The target was a TusA-related sulfurtransferase from Bacillales.

Target sequence: MQGARKEGNKAIIDVRERILNGEHPRNEIFDYVKEAPVGTIFEIHLPRRGQPIITGLESFGMNVIVDDMGPGHFRLTSVKLAEINASQTAESSNTKC

Starting antibody Fv, numbered sequentially along each chain: VH: QVQLQQSDAELVKPGASVKISCKASGYTSTNFEIHWAKQKPEQGLEWIGYIYFGDGDTKYNEKFKGKATLTADKSSSTAYMQLNSLTSEDSAVYFCKRNFYIHWGQGTTLTVSS VL: DIQMTQSPASLSVSVGETVTITCRASENIYGDLAWYQQKQGKSPQLLVYATSALQDGVPSRFSGSGSGTQYSLKINSLQSEDFGSYYCQHEYDDTLTFGGGTRLEIK

Backbone model:
């Protein structure tokens, strides 16, 4: 996905500029997580807290750590602990990033 | 460069329905939401709801459930808001906006008059 | 729904003064608060998102702060183009409630 890169076992997903330009790549993020190997560490950079993404990752059975990195910069950290069904829909409800 | 163009002002009778459009240009992706807000003359803003173009998912302010219906046409990149059973309380300017970080549409004035 | 209480409802001030507008949420919104400016007859425009991040093109005399349930917008050295209405909006969940607004008028 655009904005993602790998550093060893870590996937770094920075969508801050995409979101500020009007995109909402939440489904792309969820698909990326579903396709990643078990044990992948995700580092997701957002222009706001991103509760919809947090909730969706939690619905996959993942724990999410949220760091406030300063004005307009939040970092979510999570690890994929088990395989996720490729057809599974994230339970982010109707919230947005 | 993303722009939101709303349909022209409407003058309608009580009890009628109206459909207001919001066309998004400058985007090829469906990874976005269109939010709608109401503003009566000399009053504040009320959030109505949103629609997500990717899957058609909607969320409504409870106050507007049954009053407003949100739809989207992905092929034309156009969101629609239908307002039903119009009364004078529905007379307002209605705005669309994309996500939290972009400018709003220009507004569509609805006047409900007998 | 999360209720937003904004104050003051109106304010009459002179160019060059410093203004503070406040917004209180009925529950913790974790910094997911935006500020909008609206000129008469125009659509609202984003000033600040995520409490304190300035939108591109917004003058540095605008600043946002707060946490939990308490948030503020500060305008230093008010300019003539700053008159208009100001609204806060939470963006924490999908019920994007606005504050009641603050009308900023020239004295």
């Amino acid at each position: 996905m655009q904005g993602a890169r790998k550093e060893g076992n870590k996937a770094i997903i920075d969508v801050r500029e995409r979101i500020l330009n009007g995109e909402h790549p939440r489904n792309e993020i969820f698909d990326y997580v579903k396709e990643a190997p078990v044990g992948t560490i995700f580092e997701i950079h957002l222009p706001r807290r991103g509760q919809p993404i947090i909730t969706g990752l939690e619905s996959f059975g993942m724990n999410v750590i949220v760091d406030d990195m300063g004005p307009g910069h939040f970092r979510l950290t999570s690890v994929k602990l088990a395989e996720i069904n490729a057809s599974q829909t994230a339970e982010s409800s109707n919230t947005k990033c | 460069q993303v722009q939101l163009q709303q349909s022209d002002a409407e003058l309608v009778k009580p009890g009628a329905s109206v459909k207001i459009s919001c066309k998004a240009s400058g985007y090829t992706s469906t990874n976005f939401e269109i939010h709608w807000a109401k503003q009566k003359p000399e009053q504040g803003l009320e959030w109505i709801g949103y629609i997500y173009f990717g899957d058609g998912d909607t969320k409504y302010n409870e106050k507007f459930k049954g009053k407003a219906t949100l739809t989207a046409d992905k092929s034309s990149s156009t969101a629609y808001m239908q307002l039903n059973s119009l009364t004078s309380e529905d007379s307002a300017v209605y705005f669309c906006k994309r996500n939290f970080y972009i400018h709003w549409g220009q507004g569509t004035t609805l006047t409900v008059s007998s | 729904d999360i209720q937003m209480t904004q104050s003051p409802a109106s304010l009459s001030v002179s160019v060059g003064e410093t203004v503070t507008i406040t917004c209180r949420a009925s529950e913790n919104i974790y910094g997911d608060l935006a500020w909008y400016q609206q000129k008469q007859g125009k659509s609202p425009q984003l000033l600040v998102y995520a409490t304190s991040a300035l939108q591109d093109g917004v003058p540095s005399r605008f600043s946002g702060s707060g946490s939990g349930t308490q948030y503020s917008l500060k305008i230093n050295s008010l300019q003539s183009e700053d008159f208009g209405s100001y609204y806060c909006q939470h963006e924490y969940d999908d019920t994007l409630t606005f504050g009641g607004g603050t009308r900023l008028e020239i004295k």

All structures and binding effects here were computed, and none was measured.

## Variant 1

Binding-wise, the variant with VH N31L and VL D32G was predicted to be impaired. In CDR-H1, leucine kept the backbone hydrogen bond to target His24, but could only rest against target Glu28, which asparagine had hydrogen-bonded. In CDR-L1, glycine gave up aspartate's bond to the backbone of target Arg49. Either polar loss could have mattered, and the starting design remained our template.

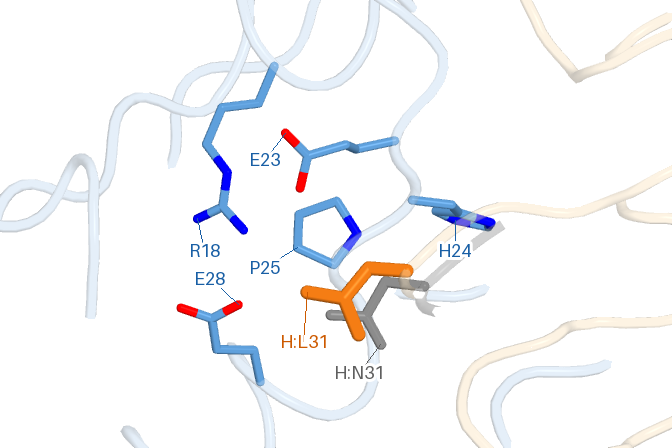
VH N31L near target His24, Pro25 and Glu28, with the old side chain gray, the new one orange and target residues blue. Here and below, any dashes link polar atoms that lie close in one sampled model; the text counts only contacts that most of the models share.

## Variant 2

After VH E33L and VL E91D, predicted binding improved. VH Leu33 lay against target His24 without glutamate's hydrogen bond, suggesting that a nonpolar neighbor suited the ring. In CDR-L3, the shorter VL Asp91 kept the salt bridge and backbone hydrogen bond to target Arg48 and also nestled against it. We could not divide the credit, and both edits entered the template.

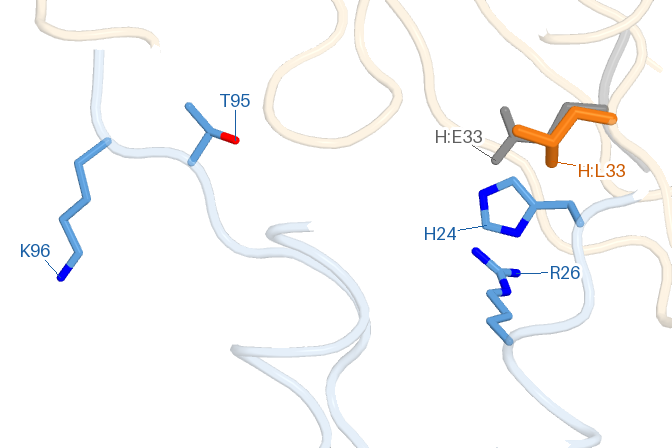
VH E33L beside target His24 and Arg26.

## Variant 3

In simulations of the complex, the variant with VH Y52F and VH F100D was predicted to bind far less favorably than the template. Without its hydroxyl, VH Phe52 lost the bond to the backbone of target His24. In CDR-H3, VH Phe100 had covered target Ile19, Leu20 and Arg48, whereas aspartate lay toward target Asn21 and Gly22. Replacing a hydrophobic ring with a charge there was plausibly costly, and neither edit was kept.

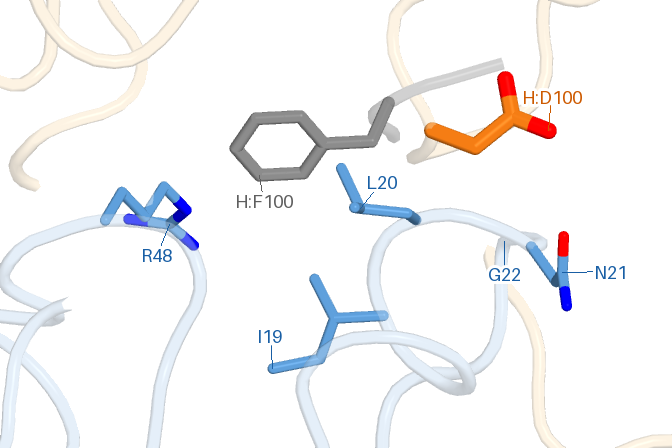
VH F100D among target Ile19, Leu20, Asn21, Gly22 and Arg48.

## Variant 4

Carrying VH D55S and VL D91E, the binder was impaired in predicted binding relative to the template. Serine in CDR-H2 lost aspartate's hydrogen bond to target Asn27. VL Glu91 still paired with target Arg48, but without the backbone hydrogen bond. Keeping that charge had not been enough, so both aspartates stayed.

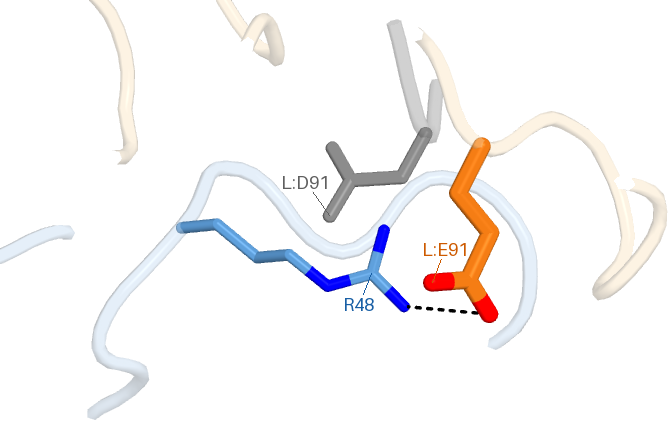
VL D91E beside target Arg48.

## Variant 5

With VL A53V and VL D93Y, the modelled interaction roughly matched that of the template. Valine in CDR-L2 touched target Pro71, as alanine had. VL Tyr93 reached target Gln51 and Asn94, where aspartate had only grazed target Pro52. Meanwhile, VL Ala50 and VL Asp91 lost their close fit against target Arg48, perhaps offsetting the gain. We kept the template.

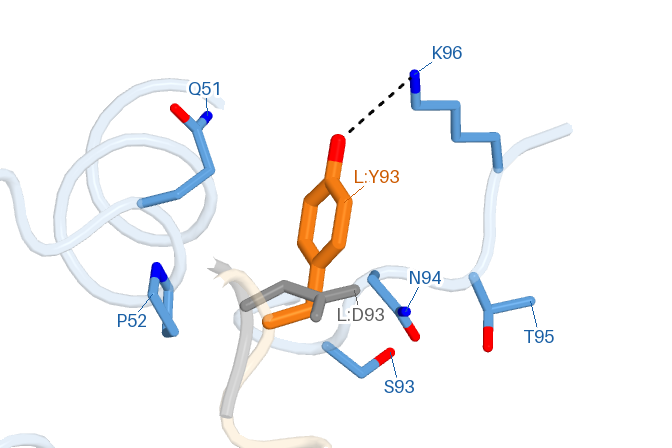
VL D93Y near target Gln51, Pro52 and Asn94.

## Variant 6

The variant combining VH F100D and VL D91W was predicted to be severely impaired. It yielded no reliable binding geometry, so we could not describe new contacts. The edits removed both the ring over target Ile19 and Leu20 and an acid paired with target Arg48, which may explain the result. Both were discarded.

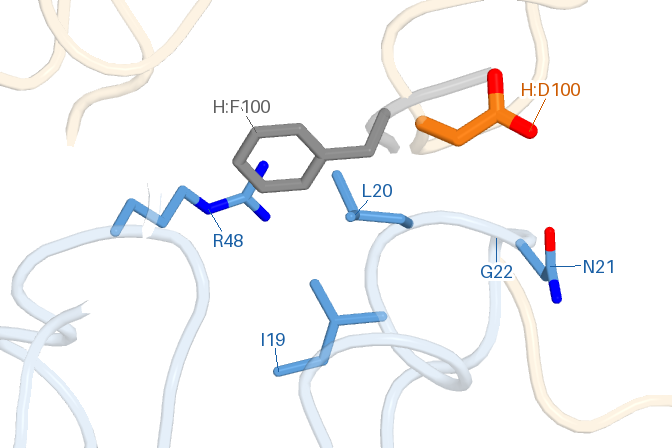
VH F100D with target Ile19, Leu20 and Arg48.

## Variant 7

Following VH F100L and VL Y92N, computed binding remained comparable. Leucine still covered target Ile19 and Arg48, though not Leu20, while VL Asn92 lost tyrosine's hydrogen bond and contact with target Gln51. The binder also shifted, forming salt bridges from VL Asp32 to target Arg48 and from VL Asp93 to target Arg26. A hydrophobic substitute thus seemed tolerable, although those bridges may have compensated. The template stood.

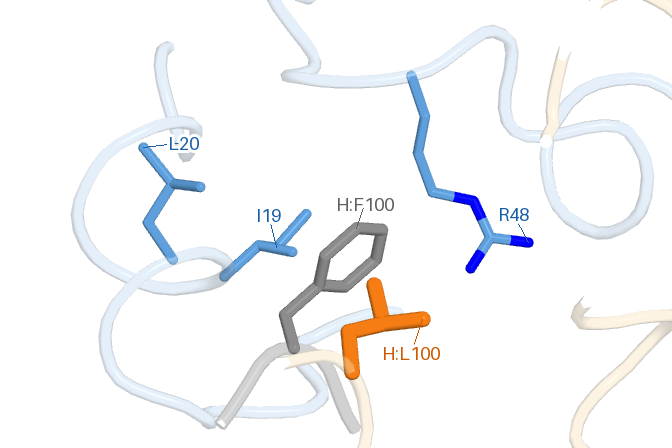
VH F100L against target Ile19, Leu20 and Arg48.

## Variant 8

The variant with VL G31K and VL S52N was predicted to bind more favorably than the template. Glycine had made no lasting contact, but lysine reached from CDR-L1 to form a salt bridge with Asp68 on a target strand. VL Asn52 settled against target Pro71, which serine had only brushed. Elsewhere, VH Phe100 gained target Pro47, and VL Asp32 paired with target Arg48. The lysine's charge pair offered an attractive explanation, though it was never tested alone. Both edits joined the template.

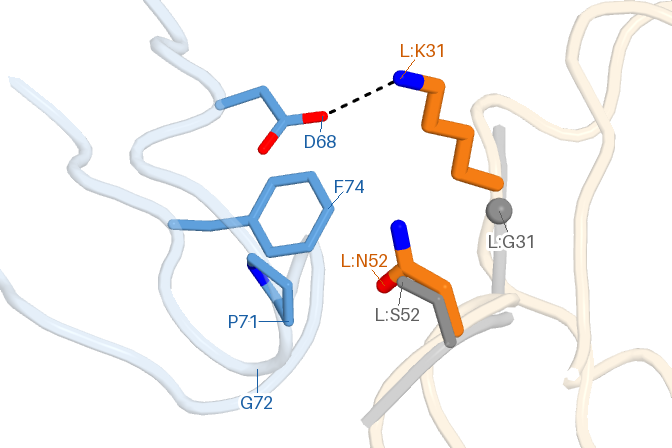
VL S52N and VL G31K near target Asp68, Pro71 and Phe74.

## Variant 9

Bearing VH Y27M and VL D32P, the binder fell below the template in predicted binding. Methionine lost tyrosine's contact with target Glu23, and proline removed the salt bridge to target Arg48. Proline might also have constrained CDR-L1. As in variant 1, removing VL Asp32 accompanied a decline, and we kept neither edit.

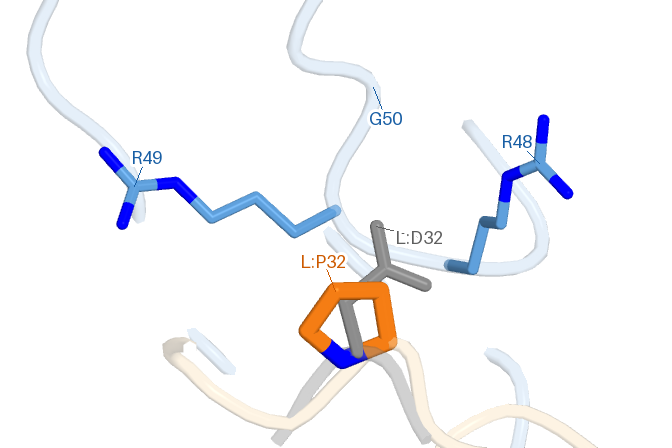
VL D32P near target Arg48, Arg49 and Gly50.

## Variant 10

With VH L33I and VH N99E, the predicted interaction was about as strong as the template's. Isoleucine preserved the contact with target His24. VH Glu99 formed a salt bridge to target Arg48, which asparagine had scarcely reached, but VL Asp32 lost its own, and VH Tyr50 lost its hydrogen bond to target Arg26. The arginine at target position 48 seemed merely to have exchanged partners. The template was unchanged.

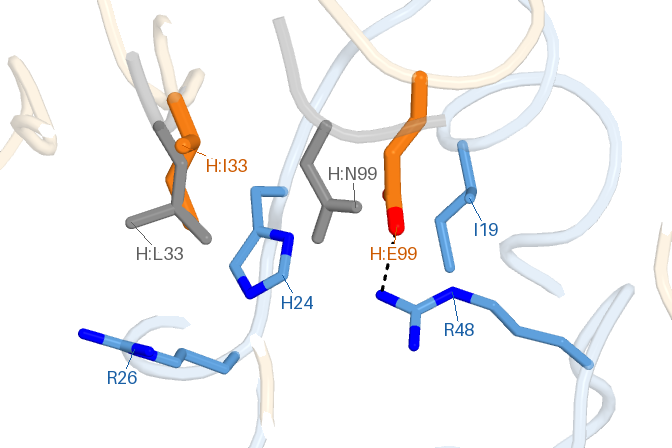
VH N99E and VH L33I near target Ile19, His24, Arg26 and Arg48.

## Variant 11

In predicted binding, the variant with VH Y52V and VL Y30W was essentially unchanged. Valine still touched target His24, but lost tyrosine's backbone bond there and its contact with target Arg26. Tryptophan lay against target Arg49, as tyrosine had. The salt bridge from VH Asp57 to target Arg26 also disappeared, so the contacts did not explain the even result. Neither edit was adopted.

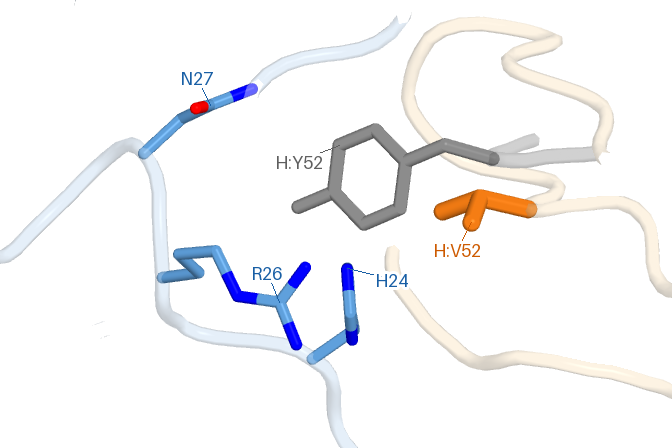
VH Y52V near target His24, Arg26 and Asn27.

## Variant 12

After VH D55T and VL D93Q, modelled binding deteriorated. Threonine only skimmed target Asn27, losing aspartate's hydrogen bond, while glutamine turned a glancing contact with target Gln51 into a firmer one. VH Tyr50 and VH Asp57 both released target Arg26. A loosened CDR-H2 may have outweighed the gain, and we stayed with the template.

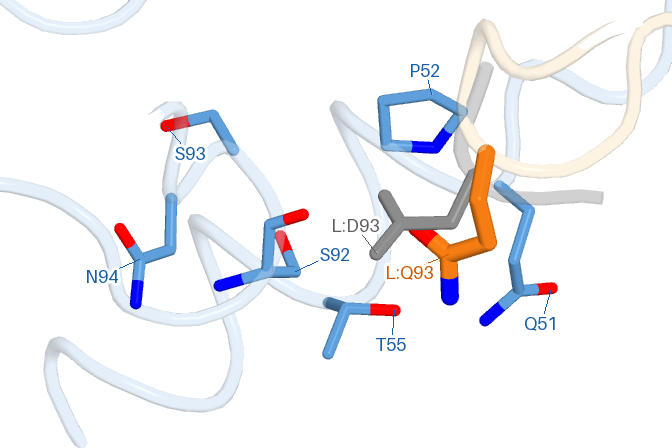
VL D93Q near target Gln51, Pro52 and Thr55.

## Variant 13

In simulations, the variant with VL Y30V and VL D94T was predicted to bind far less favorably than the template. Valine retained contact with target Arg49. In this template, VL Asp94 had hydrogen-bonded target His24, touched target Pro52 and formed salt bridges with target Arg26 and Arg48; threonine sustained none of this. CDR-H2 also lost bonds to target Arg26 and Asn27. Removing an acid from between the arginines was the likelier cause, though unproven. Both edits were dropped.

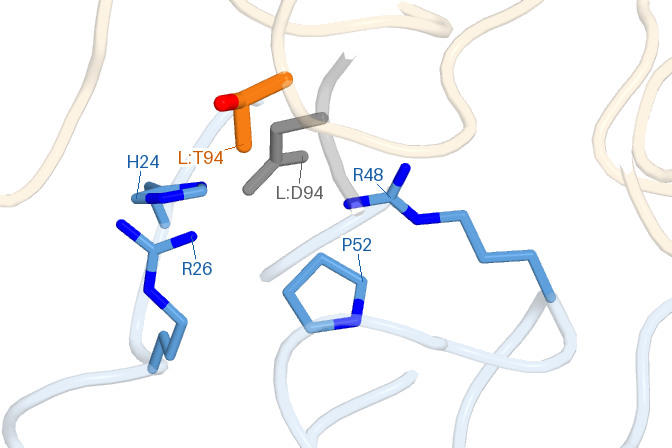
VL D94T among target His24, Arg26, Arg48 and Pro52.

## Variant 14

Carrying VH D55E and VL D93E, the binder was predicted to bind less well than the template. VH Glu55 kept the hydrogen bond to target Asn27, and VL Glu93 leaned on target Pro52, which aspartate had only brushed. Yet VH Tyr50 and VH Asp57 lost their bonds to target Arg26, and VH Tyr52 its bond to target His24. The longer acids perhaps disturbed the fit despite conserving charge, and neither was retained.

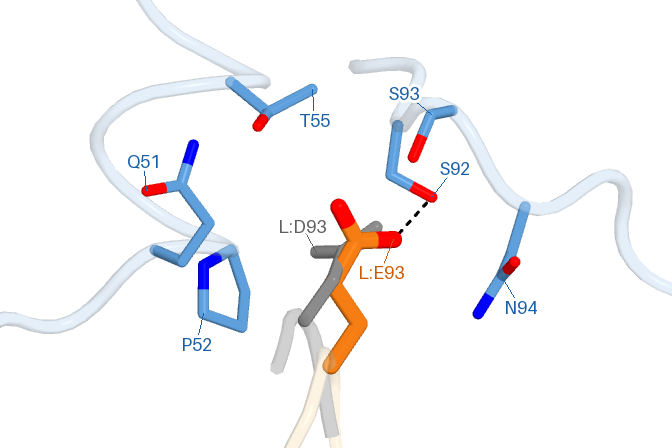
VL D93E near target Gln51, Pro52 and Thr55.

## Variant 15

With VH L33V and VH F100S, the computed interaction was weaker than the template's. Valine still met target His24, but serine hardly reached target Ile19 and Leu20 and lost phenylalanine's contacts with target Pro47 and Arg48. CDR-H2 shed hydrogen bonds too. Alongside the aspartate and leucine variants, this suggested that VH position 100 needed hydrophobic bulk. The template stayed.

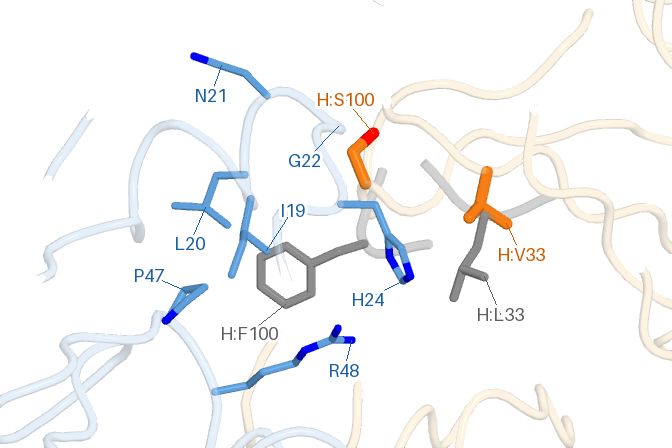
VH F100S and VH L33V near target Ile19, Leu20, His24, Pro47 and Arg48.

## Variant 16

The variant with VH I102G and VL D91E was impaired in predicted binding. Neither residue at VH position 102 made a lasting target contact, although glycine might have loosened CDR-H3. VL Glu91 kept the salt bridge to target Arg48, but VL Asp94 lost its own. Echoing variant 4, the longer acid seemed a poorer fit around that arginine. We kept neither edit.

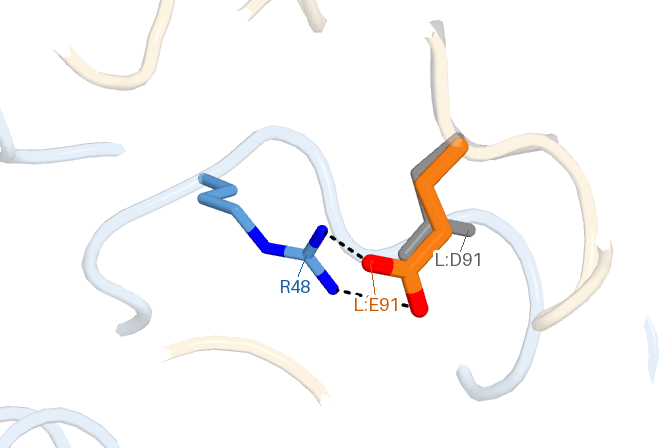
VL D91E next to target Arg48.

## Variant 17

Following VH K59H and VL N52V, predicted binding remained comparable. Histidine in CDR-H2 touched target Thr95, where lysine had only grazed target Ser93. Valine met target Pro71 as asparagine had, suggesting that this contact needed no polar group. VH Asn99 and VL Asp32 gained hydrogen bonds to the target backbone while CDR-H2 lost bonds, perhaps an even trade. The template was retained.

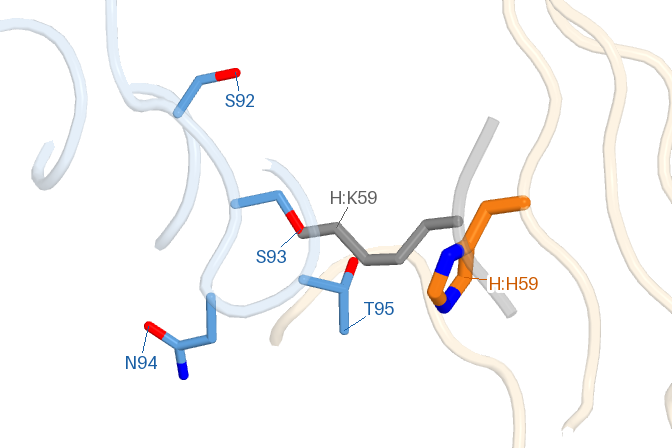
VH K59H near target Ser93, Asn94 and Thr95.

## Variant 18

In the simulated complex, the variant with VH Y27H and VH Y52D was predicted to bind about as favorably as the template. Histidine lost the contact with target Glu23. Aspartate only skimmed target His24, giving up tyrosine's hydrogen bond and its contact with target Arg26. The contacts did not explain this tolerance, but it suggested that neither tyrosine was essential, and that their partner edits had weighed more in variants 3 and 9. Neither edit was carried forward.

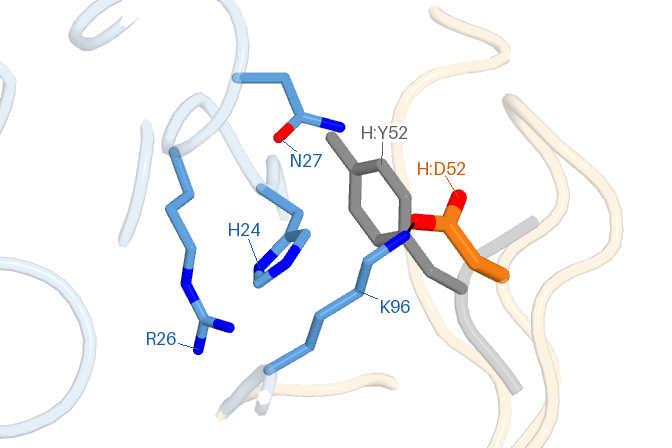
VH Y52D near target His24, Arg26 and Asn27.

## The design and its target

The best design was variant 8, carrying VH E33L with VL G31K, S52N and E91D. It had a confidently modelled interface and was predicted to bind far better than the starting design.

Final sequence: VH: QVQLQQSDAELVKPGASVKISCKASGYTSTNFLIHWAKQKPEQGLEWIGYIYFGDGDTKYNEKFKGKATLTADKSSSTAYMQLNSLTSEDSAVYFCKRNFYIHWGQGTTLTVSS VL: DIQMTQSPASLSVSVGETVTITCRASENIYKDLAWYQQKQGKSPQLLVYATNALQDGVPSRFSGSGSGTQYSLKINSLQSEDFGSYYCQHDYDDTLTFGGGTRLEIK

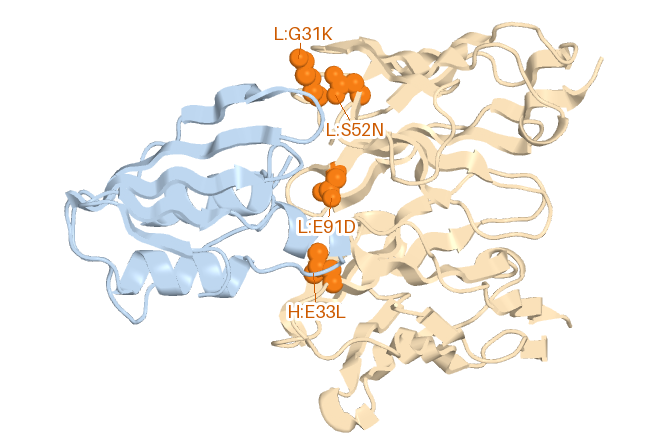
The whole final complex, with the target pale blue, the binder pale orange and side chains that differ from the start as orange spheres.

So what did this target want? With the caution that edits always came in pairs, the predictions favored short acids around target Arg48: aspartates at VL positions 32, 91 and 94, the last also reaching target Arg26. They favored a sizeable hydrophobic residue at VH position 100, phenylalanine or possibly leucine, over the patch around target Ile19.

Against target His24, they favored leucine or isoleucine at VH position 33. They also supported keeping VH Asn31 for target Glu28 and VH Asp55 for target Asn27, and placing a lysine at VL position 31 opposite target Asp68. VH position 52 and VL positions 52 and 53 appeared more forgiving.

What the predictions disfavored was a small polar or acidic residue at VH position 100, removal of the VL acids around target Arg48, and lengthening VL Asp91 or VH Asp55 to glutamate. Here, the reach of a side chain appeared to matter along with its charge.